An aspartate at the heart of the site gives this target its character: it offers negative charge to any binder that approaches, and lysines stand close by. The target is a DNA-binding transcriptional regulator from Alkalibacterium, a member of the XRE family with a helix-turn-helix domain. The binder is a nanobody, a single antibody domain that grips mainly through three loops, CDR1, CDR2 and CDR3. Every structure and every outcome described here is computed, judged from modelled complexes and the scores of their interfaces, not measured in a laboratory.

Target sequence: MIGERLKSLRKTKQQTQEDVAKSIGVSRAAYSHFENNRNEPDIEIIKKLSDHFQVSTDYILGSDIPSWATQEDVIEIEKILDENAKMTFGGEELNEEEREDVRQVLRASLWRKLQKKKVRDTNE
Starting nanobody: QVQLQESGGGLVQAGGSLRLSCAASGSISNARSVTWYRQAPGKQREWVATMIRDGTITYASSVEGRFTLSRDNAKNTVYLQMNSLKPEDTAVYYCNLFESNVNYWGQGTQVTVSS

Structure prediction before any mutation:
Amino acid sequence: MIGERLKSLRKTKQQTQEDVAKSIGVSRAAYSHFENNRNEPDIEIIKKLSDHFQVSTDYILGSDIPSWATQEDVIEIEKILDENAKMTFGGEELNEEEREDVRQVLRASLWRKLQKKKVRDTNE
Amino acid sequence: QVQLQESGGGLVQAGGSLRLSCAASGSISNARSVTWYRQAPGKQREWVATMIRDGTITYASSVEGRFTLSRDNAKNTVYLQMNSLKPEDTAVYYCNLFESNVNYWGQGTQVTVSS
């Protein structure tokens, strides 16, 4: 759900709930409710969260996450992507737009790999 | 395509001040957010300060009250004014611009604070 993703983004950047709340113009208590899935942020808050966390609104909403994925799957895949964020090809320069394109391809490939693993694990 | 170049780093005594600049090759007026990060050797990259599109600025608690983030849209430049510097502020400082769902990074500038 959105709350778990917000919490992961915040912790990866080593920010407090107050840091995020100030940035998006809500109380810390209101932000805490978003992280705990007690309230859903409206579209204007989602846009500010996107600006603050430097990710797309689709990423925050989880629009590119397969329906079968667990929260643990999401955490593992995003950790792998973060650990490999500074990819370069020797001598050749990739701009940030090109790096983001590579990350999207990697994300899709990792989801396919995990899906195949889950299918194998269910066979008897 | 936006290119960013940080400058203004260097060696400074504790208690001193430095002003970092981050010059963009294009307009920053439509940037969704502007962020400074820093990274000391062997440590994770640490968030320092962010300005989002509506001008709201937030700072990490370790720098709040000592650092000031600002921008000059006419010069396509972002600034980080660092006052009352401490040895623990020693790091490579990176500027980040988030625009059109793409993150743009500078190469970083070294800040070294001696005791």

Residues are numbered sequentially along each chain. The aspartate is target Asp51. In the starting model it meets binder Arg32 and Ser33 from CDR1, Ile52 and Arg53 from CDR2, and Phe98 from CDR3. Nearby, binder Asp54 pairs with target Lys48, and several CDR3 residues gather around target Gln54. The starting design is the first baseline. Each step changes the current baseline, and a mutation is kept only if the predictions favor it.

### Step 1: R32F, I52H and T56L

R32F falls in CDR1, while I52H and T56L fall in CDR2. Together they outperform the starting design in silico, so all three are carried forward. Arg32 had a salt bridge with target Asp51 and a hydrogen bond to Ser50; Phe32 has no lasting contact. His52 still touches Lys48 and Asp51, as Ile52 did, but adds hydrogen bonds to Asp51 and to the backbone of Ser23. Leu56 rests against Lys48, where Thr56 had touched Ser23. The polar, ring-bearing histidine probably suits this mixed surface, but the whole pose also shifts, and no single mutation can be credited.

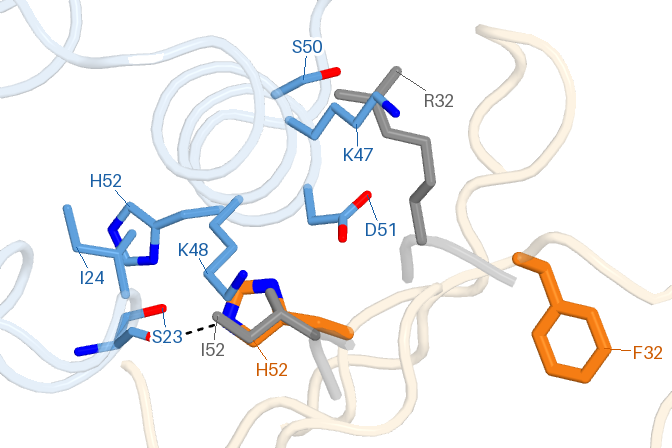
Old side chains are gray, new ones orange and target residues blue in this view of R32F and I52H near target Ser23, Lys48, Ser50 and Asp51. Throughout, dashed lines are the polar contacts of just the one model drawn; the text follows the consensus of the predictions, so the two can differ.

### Step 2: H52I, T58N and N103Q

H52I and T58N are in CDR2, and N103Q is in CDR3. The trio underperforms the baseline in silico by a wide margin and is dropped. In the baseline, His52 bonds to Asp51 and to the backbone of Ser23, Thr58 also bonds to the backbone of Ser23, and Asn103 bonds to the backbone of Gln54. The variant has no reliable predicted pose, so its new contacts cannot be read. Isoleucine cannot replace histidine's side-chain hydrogen bonds, which may be part of the cost, but the three changes are not separated.

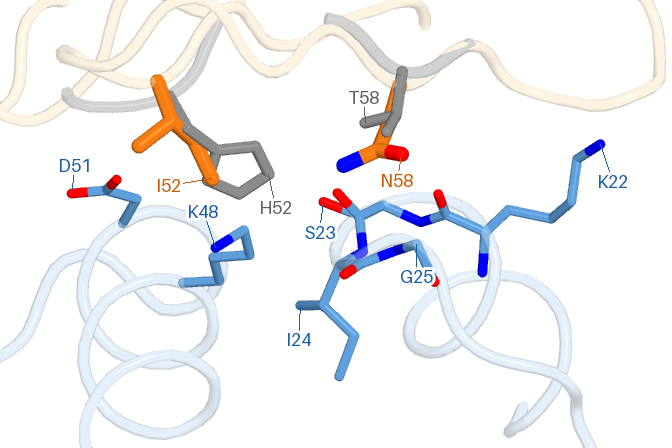
H52I and T58N, with the variant laid onto the earlier design's pose, near target Lys22, Ser23, Lys48 and Asp51.

### Step 3: N103Y

This single mutation swaps a CDR3 asparagine for tyrosine. Computed binding goes down sharply, and the baseline stays. Asn103 uses its side chain to bond to the backbone of target Gln54. With Tyr103 the model loses a dependable pose. Tyrosine is much larger than asparagine, so crowding beside Gln54 is a plausible reason. Because nothing else changes, the predicted loss belongs to this mutation.

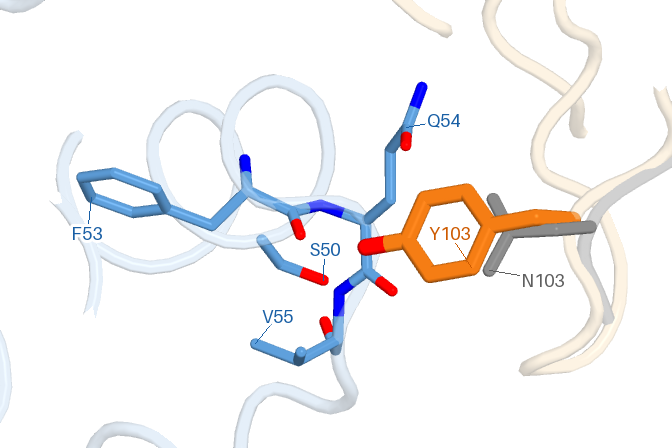
N103Y, with the variant laid onto the earlier design's pose, near target Ser50, Phe53, Gln54 and Val55.

### Step 4: H52K and R53K

Two neighboring CDR2 residues both become lysine. The pair is predicted to bind far worse, and neither mutation is kept. His52 touches Lys48 and bonds to Asp51, while Arg53 forms a salt bridge with Asp51 and a hydrogen bond to Ser50. The new pose is too uncertain to show what replaces them. Lys52 would bring positive charge towards target Lys48, which may hurt. R53K keeps its charge, yet its own share of the loss remains unknown.

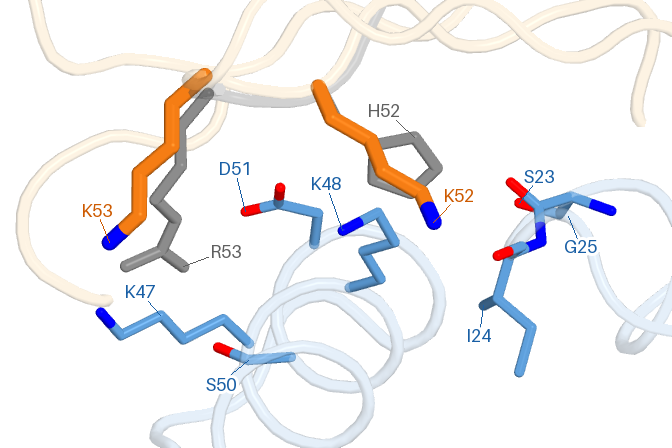
H52K and R53K, with the variant laid onto the earlier design's pose, near target Lys47, Lys48, Ser50 and Asp51.

### Step 5: H52T and T58N

Both mutations are in CDR2, and T58N returns from step 2 with a different partner. Again the model expects a large loss of binding, so the baseline is unchanged. The contacts at stake are His52 with Ser23, Lys48 and Asp51, and Thr58 with Ser23. No trustworthy pose emerges to show their replacements. Threonine is polar but smaller than histidine, so it may not span the same contacts. T58N could equally be responsible.

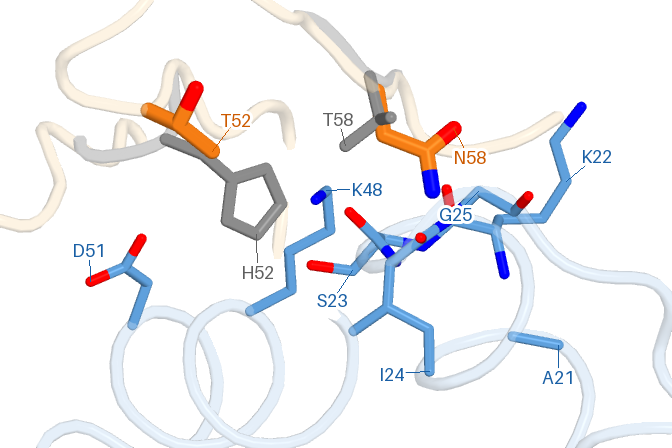
H52T and T58N, with the variant laid onto the earlier design's pose, near target Lys22, Ser23, Lys48 and Asp51.

### Step 6: S100Y

Here a small CDR3 serine becomes a large aromatic tyrosine. The mutation is expected to hurt binding, and Ser100 stays. Neither residue makes a lasting contact with the target, so the contacts leave this result unexplained.

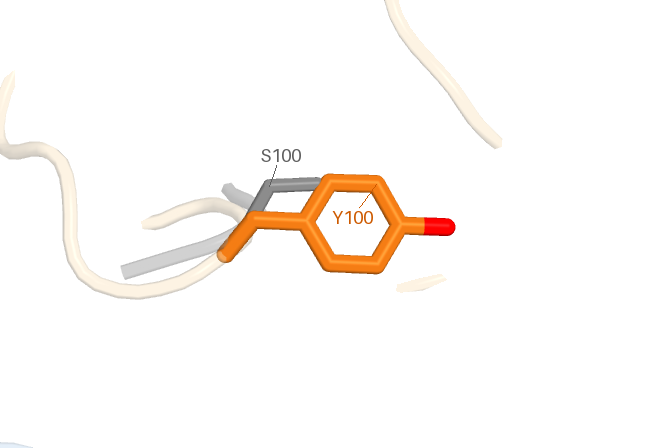
S100Y, with the old binder laid onto the new pose; no target residue is close enough to be drawn.

### Step 7: L56G and S100A

One mutation trims a CDR2 leucine to glycine, and the other trims a CDR3 serine to alanine. Predicted binding is essentially unchanged, so the pair is not carried forward. Leu56 lies against target Lys48, a contact Gly56 lacks, and the nearby salt bridge from Asp54 to Lys48 also disappears. Position 100 touches nothing before or after. The contacts would suggest a loss, and they do not show why none is predicted.

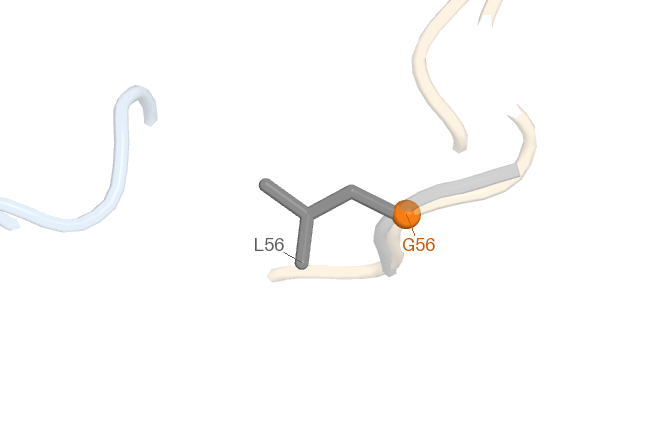
L56G, with the old binder laid onto the new pose; no target residue is close enough to be drawn.

### Step 8: F98M

Phe98, in CDR3, becomes methionine. The variant underperforms the baseline in silico, and Phe98 remains. Both side chains rest against target Gln54 and Val55, so the list of partners does not change. What does change is the aromatic ring: methionine is also hydrophobic, but flexible and without the ring's flat face. That difference is a reasonable inference for the predicted loss.

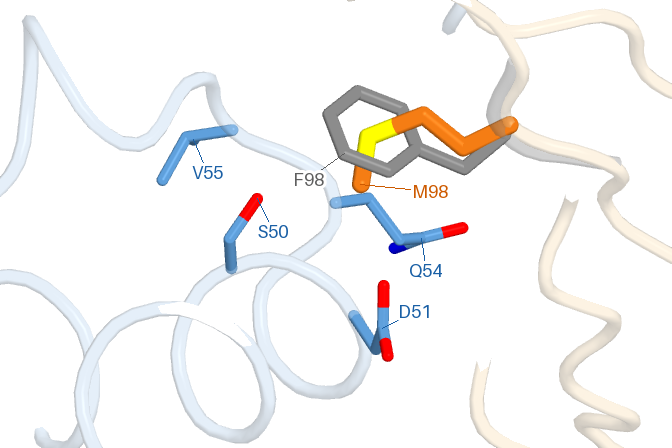
F98M, with the old binder laid onto the new pose, near target Ser50, Asp51, Gln54 and Val55.

### Step 9: F98M, N101D and V102I

F98M returns, joined by two more CDR3 mutations. Computed binding goes down relative to the baseline, and all three are set aside. Met98 keeps Gln54 and Val55, Asp101 keeps the Ser56 contact of Asn101, and position 102 has no lasting contact either way. Elsewhere, binder Thr35 and Tyr37 gain hydrogen bonds to the backbones of Asp51 and His52, while Tyr37 loses its bond to Gln54. F98M alone was already predicted to be worse, so it may account for the result; the added mutations do not rescue it.

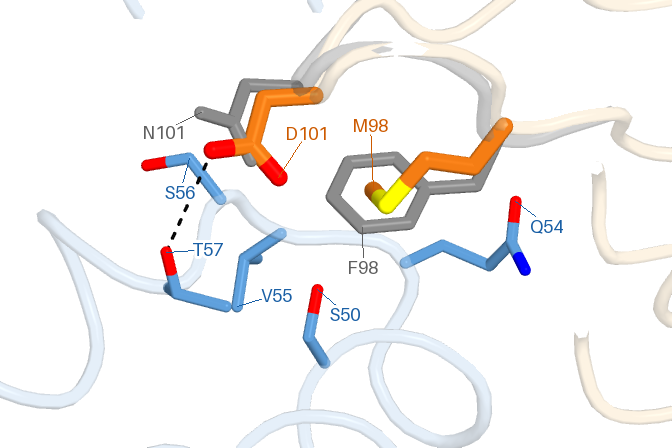
F98M and N101D, with the old binder laid onto the new pose, near target Gln54, Val55 and Ser56.

### Step 10: L56D and F98E

Two hydrophobic residues, one in CDR2 and one in CDR3, become acidic. The change is predicted to weaken binding severely, and the baseline holds. Leu56 had covered part of Lys48, and Phe98 had rested on Gln54 and Val55. The variant's pose is not dependable. Glu98 would put charge where a hydrophobic ring had met Val55, a likely mismatch, though this pair does not separate the two effects.

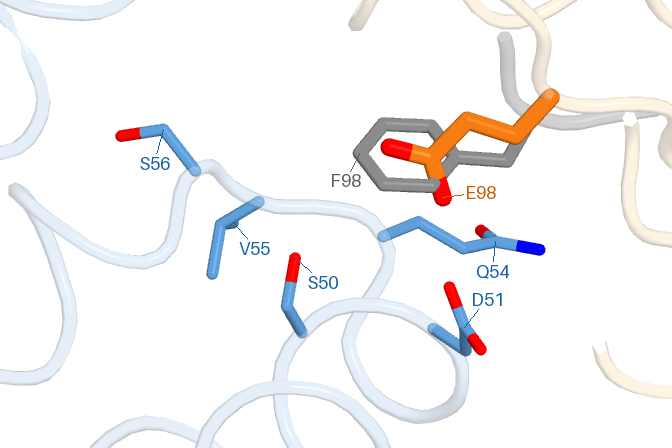
F98E, with the variant laid onto the earlier design's pose, near target Asp51, Gln54 and Val55.

### Step 11: S33Y, L56M and N103G

These mutations touch all three loops: CDR1, CDR2 and CDR3 in turn. Together they are expected to hurt binding badly, and none is kept. Ser33 bonds to Asp51, Leu56 covers Lys48, and Asn103 bonds to the backbone of Gln54. Their replacements cannot be placed with confidence. Gly103 has no side chain to make the asparagine's bond, which may contribute, but the blame cannot be assigned.

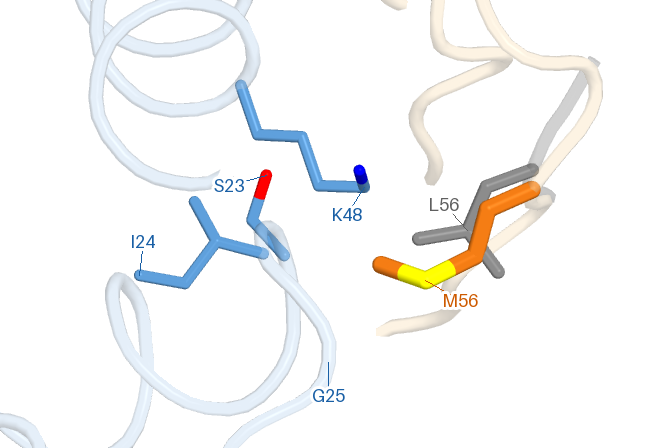
L56M, with the variant laid onto the earlier design's pose, near target Ser23, Ile24, Gly25 and Lys48.

### Step 12: D54E, L56D and Y59D

All three CDR2 mutations place an acidic side chain beside the target's lysines. In silico the variant performs about level with the baseline, which therefore stays. Asp54 pairs with Lys48, whereas Glu54 pairs with Lys47; both sit near Glu44, a like charge. Asp56 adds a salt bridge to Lys48, and Asp59 adds one to Lys22. The new attractions bring no predicted net gain, and repulsion from Glu44 may offset part of them. L56D is at least tolerated in this company, unlike in step 10, where F98E accompanied it.

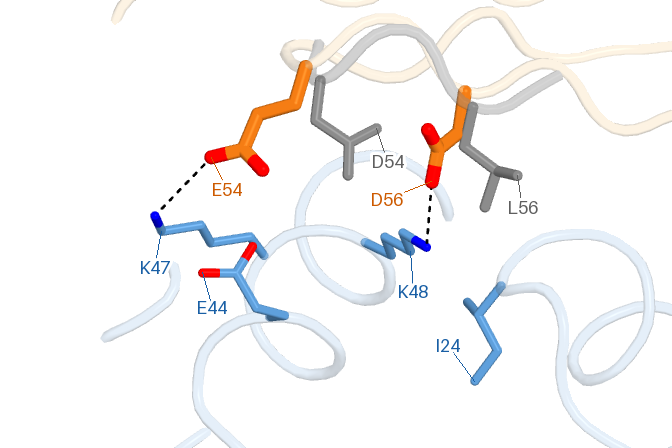
D54E and L56D near target Glu44, Lys47 and Lys48.

### Step 13: D54L and N101D

D54L removes a charge from CDR2, and N101D adds one to CDR3. The pair is predicted to bind far worse and goes no further. Asp54 had formed a salt bridge with Lys48, and Asn101 had touched Ser56. The new pose is unreliable. Leucine cannot form a salt bridge, so losing that attraction is a sensible suspect, but N101D is never tested alone.

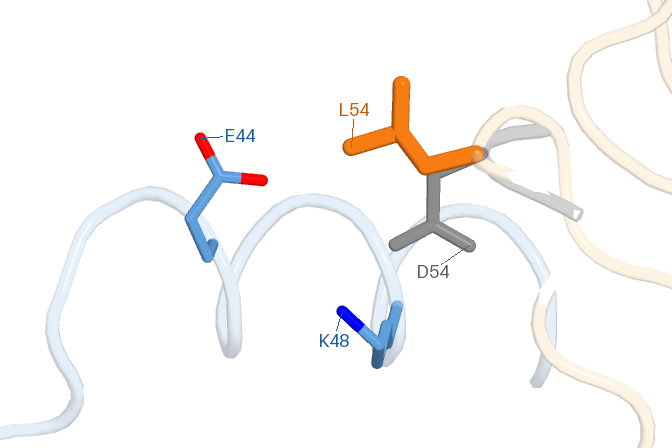
D54L, with the variant laid onto the earlier design's pose, near target Glu44 and Lys48.

### Step 14: N96S and N103T

Two CDR3 asparagines change, one to serine and one to threonine. The pair is predicted to strengthen binding, and both mutations join the baseline. Ser96 keeps the hydrogen bond to Gln54 that Asn96 made. Thr103 gives up the bond to the backbone of Gln54 but lies against that residue instead. Small, uncharged polar side chains seem to suit the space around Gln54, though the two contributions cannot be told apart.

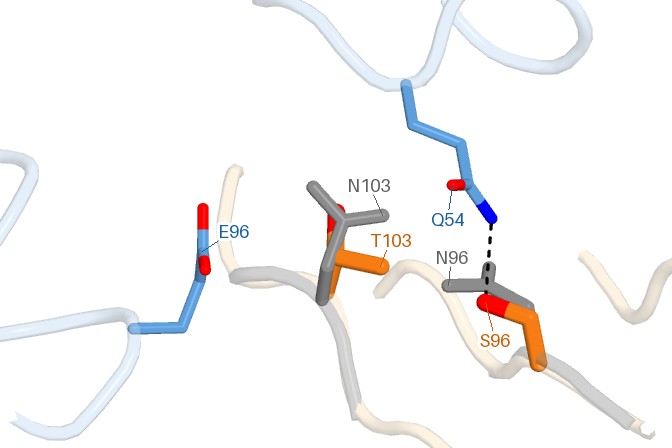
N96S and N103T, with the old binder laid onto the new pose, near target Gln54 and Glu96.

### Step 15: S96D and F98I

Ser96 gains a negative charge, and nearby Phe98 loses its ring. Computed binding falls by a large amount, leaving the baseline in place. Asp96 still touches Gln54 but without the hydrogen bond. Ile98 keeps Gln54 and Val55, adds a hydrogen bond from its own backbone to Gln54, and loses Ser50. New contacts from Thr35 and Tyr37 do not compensate. The missing aromatic ring may matter here as in step 8, but S96D is tied up in the same result.

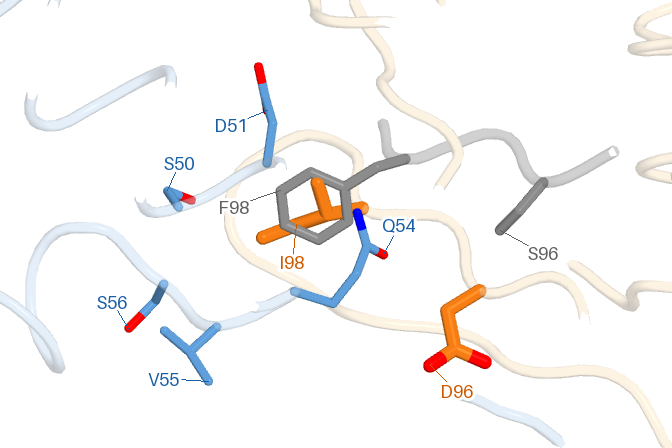
S96D and F98I near target Ser50, Gln54 and Val55.

### Step 16: T50I

A single CDR2 threonine becomes isoleucine. The variant outperforms the baseline in silico, and T50I is carried forward. Thr50 had only a marginal contact with Ser23, while Ile50 rests against Asp51. His52 also gains contact with Ile24. Isoleucine's larger hydrophobic side chain probably fills the interface better. This mutation stands alone, so the predicted gain is its own.

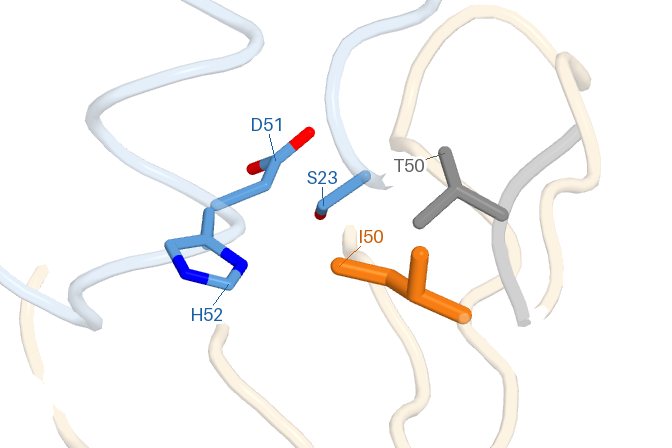
T50I near target Ser23, Asp51 and His52.

### Step 17: A31V, S33G and H52T

Two CDR1 mutations accompany a second trial of H52T. The set is expected to hurt binding greatly, and the baseline is retained. Ala31 makes no lasting contact, but Ser33 bonds to Asp51, and His52 reaches Ser23, Ile24, Lys48 and Asp51. The variant's contacts cannot be trusted. Glycine has no side chain to replace serine's, so a lost hold on Asp51 is one likely factor among three changes.

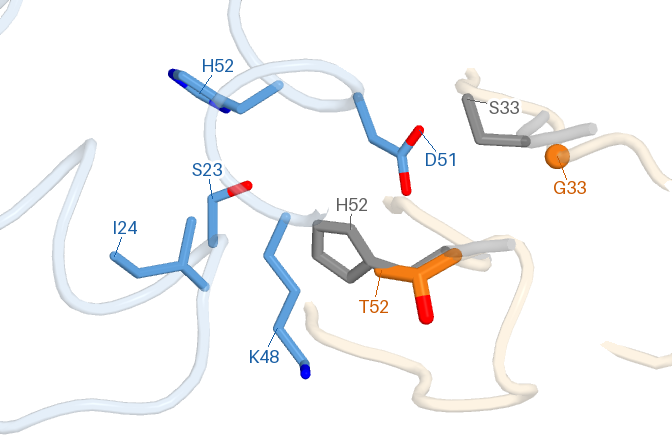
S33G and H52T, with the variant laid onto the earlier design's pose, near target Ser23, Lys48 and Asp51.

### Step 18: S33R, I50R and N101S

Two arginines enter near Asp51, one in CDR1 and one in CDR2, while CDR3 receives a serine. The trio underperforms the baseline in silico by a large margin and is rejected. Ser33 and Ile50 both touch Asp51, and Asn101 touches Ser56. Opposite charge might seem attractive here, yet no dependable pose results. Arginine is far bulkier than serine, so crowding is a possible reason, but the mutations are not separated.

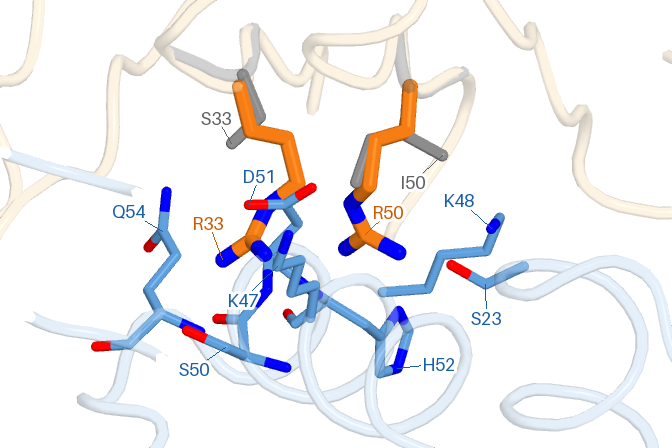
S33R and I50R, with the variant laid onto the earlier design's pose, near target Lys47, Lys48 and Asp51.

### Step 19: L56M

Leu56 becomes methionine, this time alone. The model sees no meaningful change in binding, so leucine stays. Met56 still covers Lys48 and also touches Ile24. The two side chains are similar in size and both hydrophobic, which fits the even result. It also suggests that S33Y or N103G, rather than L56M, drove most of the predicted loss in step 11.

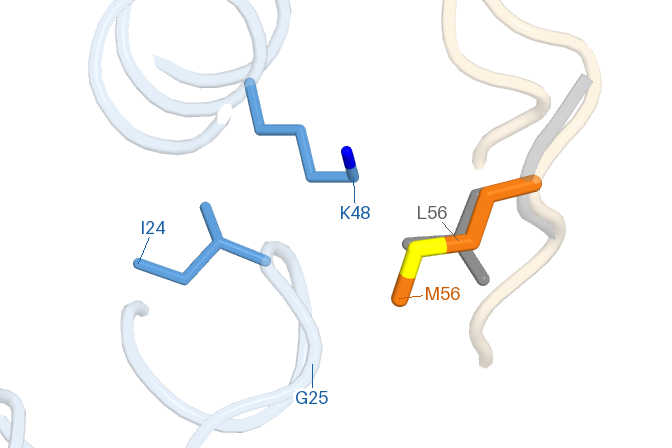
L56M, with the old binder laid onto the new pose, near target Ile24, Gly25 and Lys48.

### The design that stands

The overall best is the baseline set at step 16. It carries R32F, T50I, I52H, T56L, N96S and N103T, and is predicted to bind far better than the starting design.

Final nanobody: QVQLQESGGGLVQAGGSLRLSCAASGSISNAFSVTWYRQAPGKQREWVAIMHRDGLITYASSVEGRFTLSRDNAKNTVYLQMNSLKPEDTAVYYCSLFESNVTYWGQGTQVTVSS

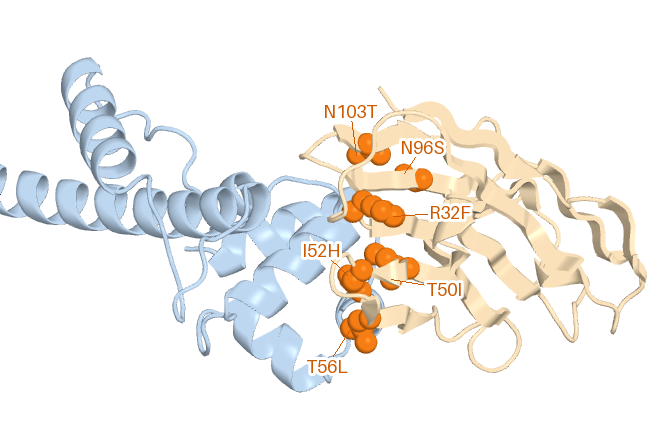
The whole final complex, with the target pale blue, the binder pale orange and the side chains that differ from the start as orange spheres.

### What this target wants from a binder

The predictions favor a binder that surrounds target Asp51 with varied contacts. Ser33 and His52 bond to it, Arg53 adds a salt bridge, and Ile50 rests against it. The support for Ile50 is clearest, because T50I was tested alone. At 52, isoleucine, lysine and threonine all appear in much weaker variants, but always with other mutations. The same caution applies to tyrosine, glycine and arginine at 33, and to lysine at 53.

Facing the target's lysines, position 54 calls for an acidic side chain: aspartate is kept, glutamate is tolerated in a group, and leucine appears in a poor pair. Position 56 is more forgiving. Leucine and methionine perform alike, and glycine and aspartate each appear in a variant that holds level.

In CDR3, position 98 favors phenylalanine. Methionine alone is worse, and the variants with glutamate or isoleucine are much worse. Around target Gln54, the predictions favor serine at 96 and threonine at 103, tested as a pair. Avoid tyrosine at 103, which costs heavily by itself, and at 100, where the loss is plain but unexplained.